Engineer: The target is a bacterial dinitrogenase iron-molybdenum cofactor biosynthesis protein, or one domain of it: MKIAVTYDENQNVFQHFGHTEQFKIYEIENNEIISSKILSSDGEGHSALAQLLENENIDKLICGGIGGCAVNALGQAGIEIFAGISGSADEAVNALLNGTLEQTTSPNCNHHGEGHQHHHGEGHSCGHSCH

The starting binder is a nanobody: DVQLVESGGGLVQAGGSLRLSCAASGFTLSKYFAYWGRQAPGKGREWVSGISRDGDFKYYASSVKGRFTISRDNAKNTLYLQMNNLKPEDTALYYCATSWIALPQYLDLAPYWGQGTQVTVSS

How does it sit?

Analyst: Every structure and binding effect here is computed, not measured. Numbering runs sequentially along each chain, without an antibody scheme. Binder Phe33 in CDR1 and Arg53 in CDR2 lie against target Glu80, while binder Phe57 covers a patch around target Phe82. In CDR3, Trp100, Ile101, Tyr106 and Leu109 gather around target Val71. This design is our first reference.

Engineer: Is the binder worse than the reference after R53N+I101M?

Analyst: Yes, it is predicted to bind far worse. In the reference, binder Arg53 hydrogen-bonds to the target's Gly78 backbone, and binder Ile101 touches target Val71 and Ile81. Asparagine may be too short to replace arginine, but the mutant cannot be placed reliably, so contacts cannot settle the cause.

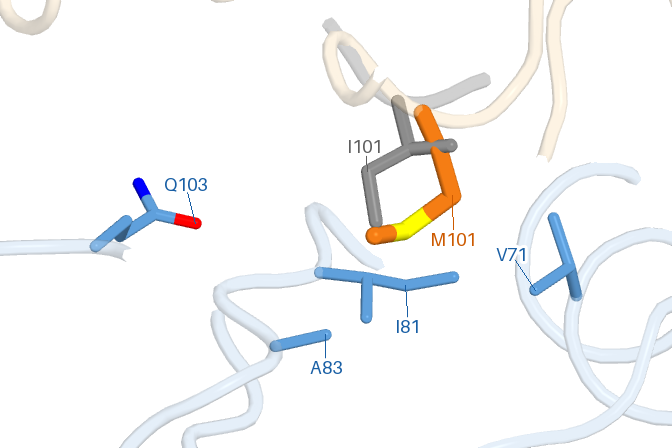
I101M near target Val71 and Ile81, with the old side chain gray, the new one orange and target residues blue. Throughout, dashed lines are the polar contacts of just the one model drawn; only those that persist from model to model count as bonds in the text.

Engineer: Is the R53H+L109D mutant going to bind worse?

Analyst: Yes, far worse in the prediction, with no dependable binding arrangement. Arg53 is again replaced, and binder Leu109, which rested on target Gly68 and Val71, becomes charged. A carboxylate probably suits that nonpolar surface poorly, though either substitution could be responsible.

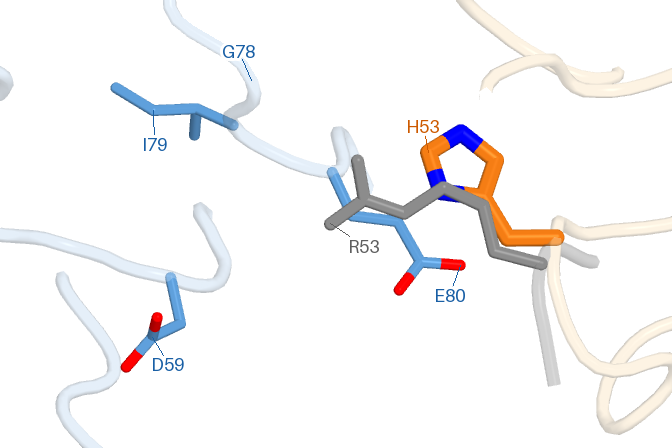
R53H near target Gly78, Ile79 and Glu80.

Engineer: Is binding worse or better with F57L+L103N?

Analyst: Better, as modelled, and this becomes the reference. Binder Leu57 still covers target Phe82 and Leu96. Where binder Leu103 only packed, asparagine hydrogen-bonds to target Gln103 and the backbones of Ala83 and Thr104, suggesting that an amide suits this spot. Binder Ala102 also gains a backbone pairing with target Ile81, and binder Asp54 a salt bridge to target Lys60. Neither substitution can take sole credit.

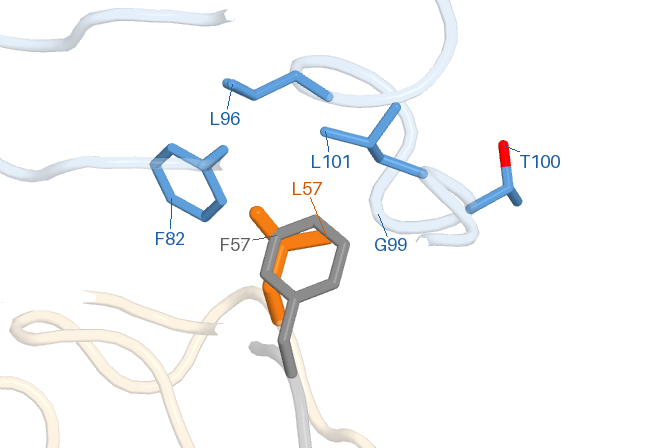
F57L near target Phe82, Leu96 and Gly99.

Engineer: Does N103L+Y106L+L109S retain, exceed or fall short of the reference's binding?

Analyst: It is predicted to fall short. The binder shifts, and its Leu103 touches target Phe82 without asparagine's hydrogen bonds. Replacing binder Tyr106 removes a bond to the target's Ile66 backbone and packing against its Val71, while binder Ser109 finds no lasting contact. Both polar and nonpolar losses probably matter.

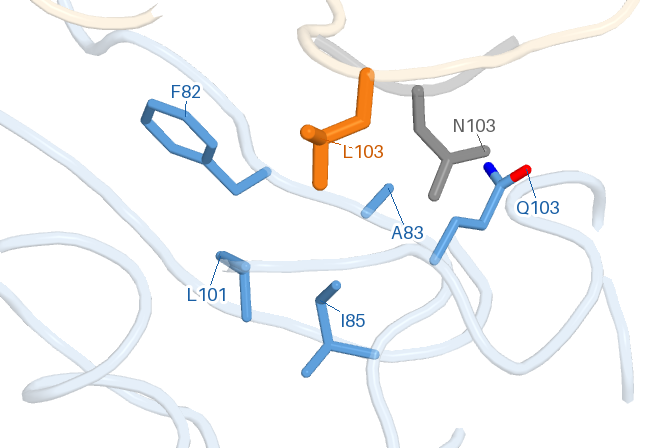
N103L near target Phe82, Ala83 and Gln103, with the old binder laid onto the new pose.

Engineer: Does D56R+W100N+Q105D make a worse binder than the reference?

Analyst: No, it is expected to bind better, and it becomes the reference. Binder Asp56 and Gln105 only grazed the target; in the shifted pose, Arg56 and Asp105 hydrogen-bond to the backbones of target Leu97 and Ser106, respectively. Binder Asn100 keeps only target Gly75 from tryptophan's footprint. The new bonds may outweigh that reduced packing and the loss of the salt bridge.

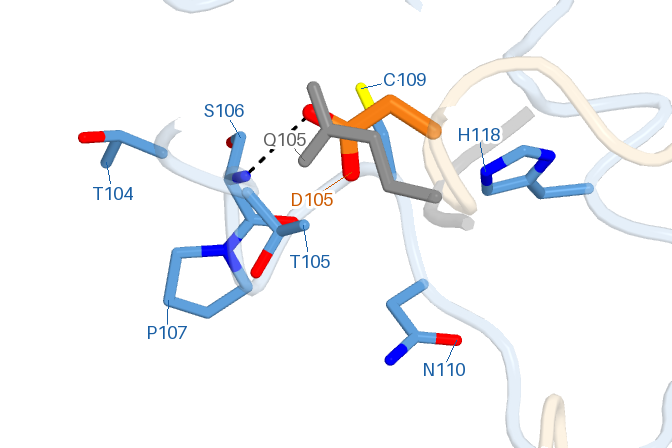
Q105D near target Thr105, Ser106 and Pro107.

Engineer: Will D54N+Y59D+L107R bind the target worse?

Analyst: Yes, far worse by prediction, and no credible pose emerges. In the reference, binder Tyr59 bonds to the target's Leu101 backbone and leans on its Gln103, whereas binder Asp54 and Leu107 make little or no contact. Losing the ring is a plausible cause, but all three substitutions also alter charge.

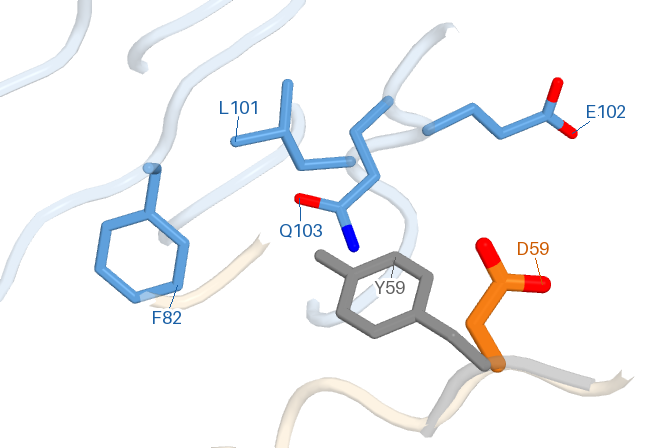
Y59D near target Leu101 and Gln103, with the mutant laid onto the earlier design's pose.

Engineer: With N100W+P104Q, is binding worse or better?

Analyst: Worse, as computed. Binder Trp100 regains target Val71, but replacing binder Pro104 gives up packing on target Thr105. The pose moves, and binder Asp105 loses its bond to target Ser106. Proline's rigidity may help position this loop, though tryptophan's bulk could also displace it.

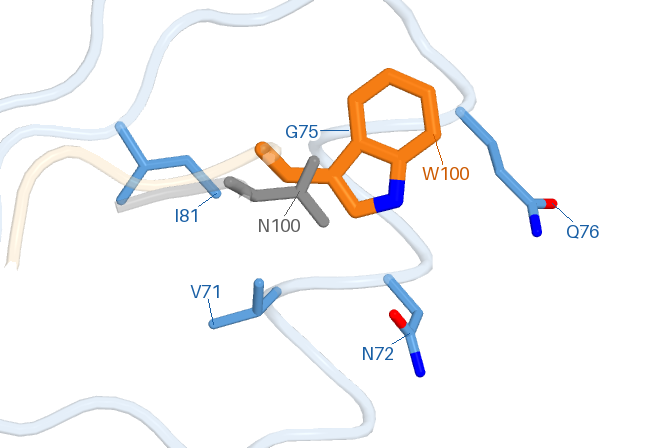
N100W near target Val71, Gly75 and Ile81.

Engineer: Does S52N+Y106D match, exceed or fall short of the reference?

Analyst: Its predicted binding falls far short. Binder Ser52 sat against target Phe82, and binder Tyr106 spanned target Ile66, Val71 and Ala83. Asparagine may crowd the first site, and aspartate brings charge to a nonpolar patch, but there is no trustworthy pose to check either idea.

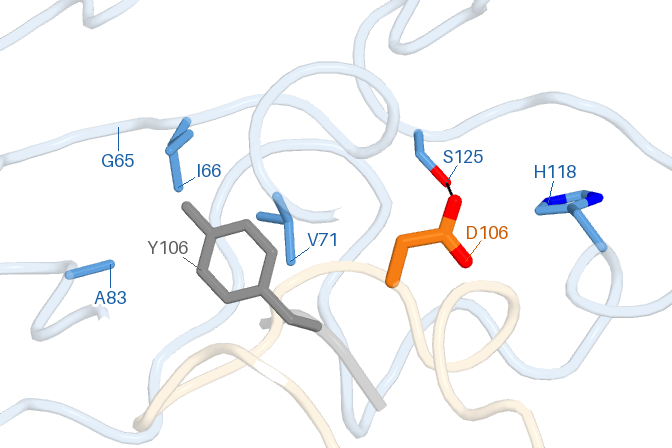
Y106D near target Ile66, Val71 and Ala83.

Engineer: Is the binder worse after F33V+I101V?

Analyst: No, it is predicted to bind far better, making it the new reference. The pose shifts, with binder Val33 touching only target Glu80 and binder Val101 only target Ile81, less than their predecessors covered. The contacts don't explain the gain; perhaps smaller side chains let the loops settle more comfortably.

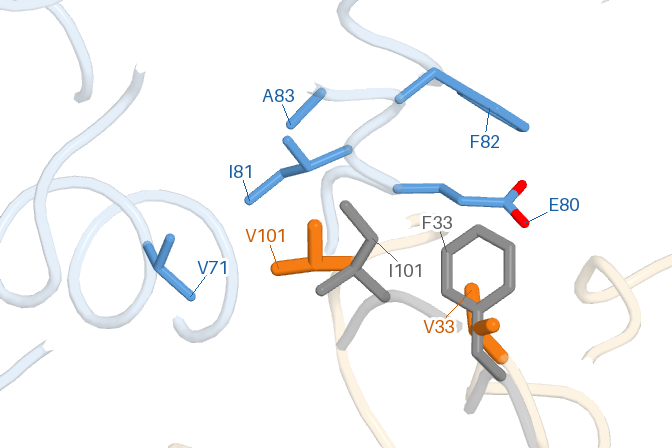
I101V and F33V near target Glu80, Ile81 and Phe82.

Engineer: Is K31R+Y59F going to bind worse?

Analyst: No, better in the model, and it takes over as reference. Binder position 31 has no stable contact either way, and binder Phe59 rests on target Gln103 as tyrosine did, so the hydroxyl seems dispensable. The benefit may be indirect: binder Asp54 recovers its salt bridge to target Lys60, and binder Arg56 reaches target Leu96, although it also nears that lysine's like charge.

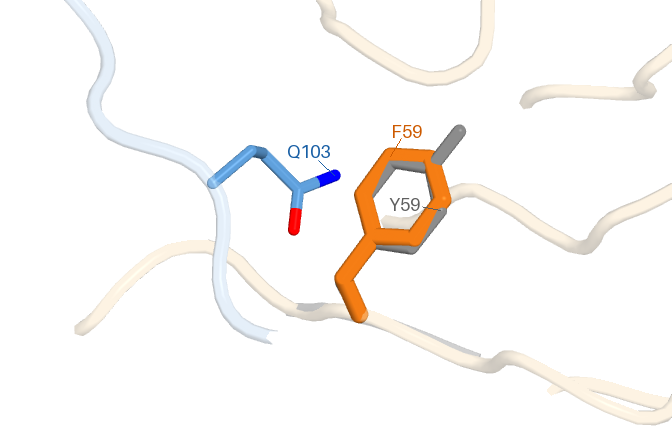
Y59F beside target Gln103.

Engineer: Is binding worse or better with A102F+N103L?

Analyst: Far worse, the prediction says. Binder Phe102 keeps the backbone pairing with target Ile81 but loses alanine's bond to target Gln103, and the pose shifts. Binder Leu103 cannot reproduce asparagine's bonds to the target's Ala83 and Thr104 backbones. That again suggests a need for the amide, although the added ring may contribute.

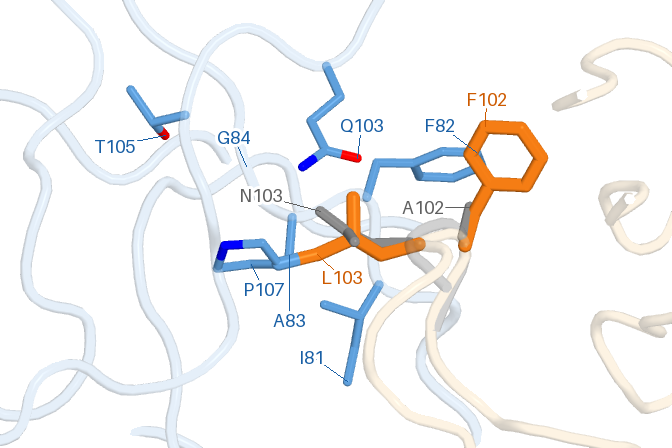
N103L and A102F near target Ile81, Phe82 and Ala83.

Engineer: Does N100F+P104N retain, exceed or fall short of the reference's binding?

Analyst: It is computed to fall far short. Binder Phe100 adds contact with target Val71, but binder Asn104 only skims the surface where proline rested on target Thr105. The binder moves and the salt bridge breaks. As before, an aromatic at 100 accompanies the loss of proline, so their effects cannot be separated.

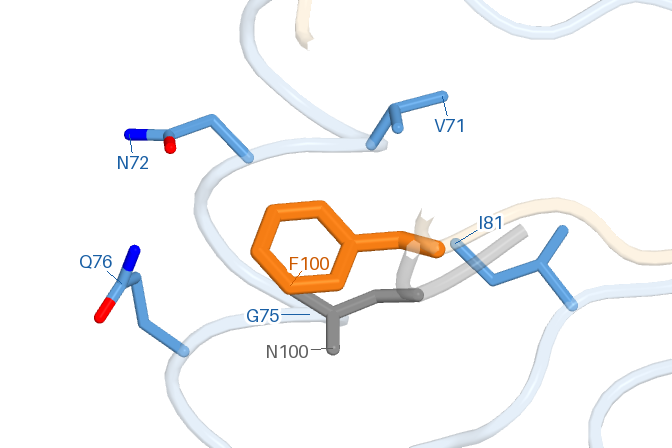
N100F near target Val71, Gly75 and Ile81.

Engineer: Does R53I+L109H leave the binder worse than the reference?

Analyst: Yes, its modelled binding is far worse. Binder Ile53 keeps the contacts with target Glu80 but lacks arginine's bond to target Gly78. In the altered pose, binder His109 touches target Gly68 instead of Val71 and His128, and the salt bridge disappears. Arginine's polar reach and leucine's nonpolar fit may both matter.

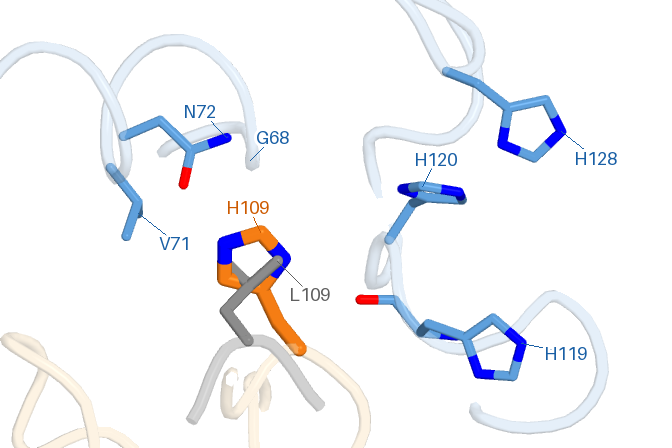
L109H near target Gly68, Val71 and His128.

Engineer: Will the V101F+Y106W mutant bind worse?

Analyst: Yes, it is expected to be far worse. Binder Phe101 spreads onto target Ile66 and Ala83, previously covered by binder Tyr106. Tryptophan at 106 moves to target Asn108, and the bond to the target's Ile66 backbone is lost. The enlarged side chains may be competing for one space.

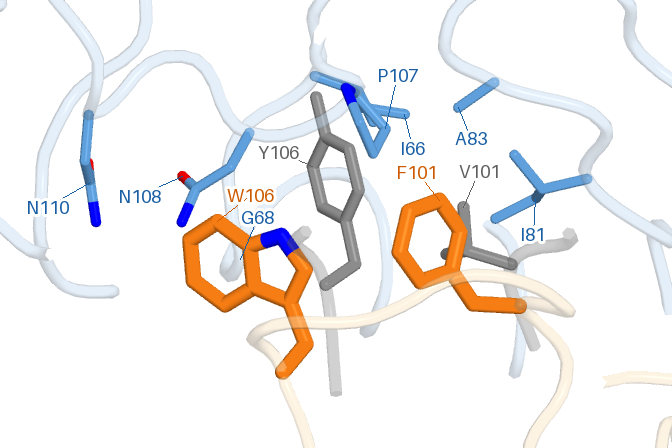
Y106W and V101F near target Ile66, Ala83 and Asn108.

Engineer: Is binding worse or better with N100L+V101W+Y106F?

Analyst: Far worse, as predicted, with no convincing placement. Binder Val101 fitted against target Val71 and Ile81, where tryptophan may be too large. Binder Phe106 also lacks the hydroxyl that presumably bonded to target Ile66, and binder Leu100 removes a polar group beside target Gly75. The individual effects remain unresolved.

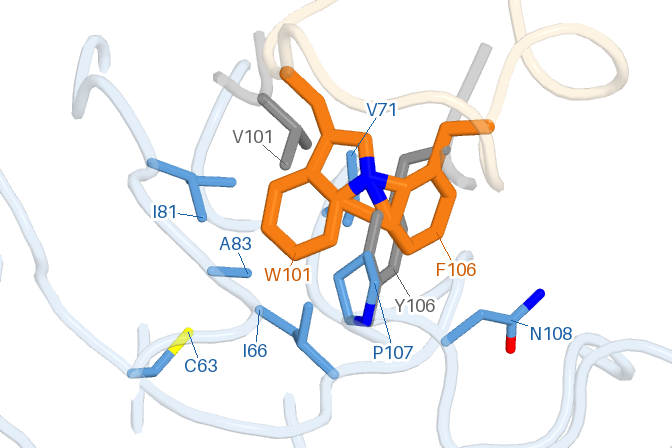
Y106F and V101W near target Ile66, Val71 and Ile81.

Engineer: Which design is best overall?

Analyst: The one carrying K31R+F33V+D56R+F57L+Y59F+W100N+I101V+L103N+Q105D. It is predicted to bind far better than the start, with a confidently modelled interface.

Its sequence is: DVQLVESGGGLVQAGGSLRLSCAASGFTLSRYVAYWGRQAPGKGREWVSGISRDGRLKFYASSVKGRFTISRDNAKNTLYLQMNNLKPEDTALYYCATSNVANPDYLDLAPYWGQGTQVTVSS

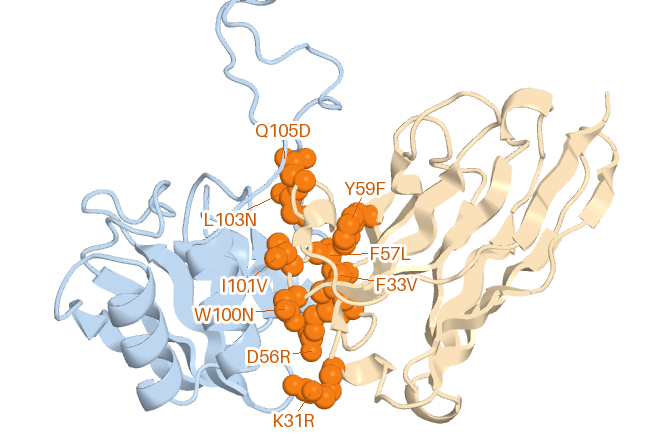
The final complex, with the target pale blue, the binder pale orange and side chains that differ from the start as orange spheres.

Engineer: What does this target want from a binder?

Analyst: The predictions favor hydrogen bonds to the target's backbone, combined with compact packing. Since substitutions always come in groups, each preference is an inference.

On the binder, Arg53, Arg56, Asn103, Asp105 and Tyr106 supply polar groups that reach that backbone, while small Ala102 pairs its own backbone with target Ile81. Modest nonpolar side chains suit the packing sites: binder Val33 against target Glu80, binder Leu57 against target Phe82, and binder Val101 and Leu109 against target Val71. The favored binder also has small Ser52, acidic Asp54 facing target Lys60, an aromatic ring at 59, polar Asn100 and rigid Pro104.

The predictions disfavor combinations that add bulk at binder positions 100 to 102, return leucine to 103, or replace Arg53, Pro104, Tyr106 or Leu109. Extra packing seems a poor trade when it costs hydrogen bonds to the target's backbone.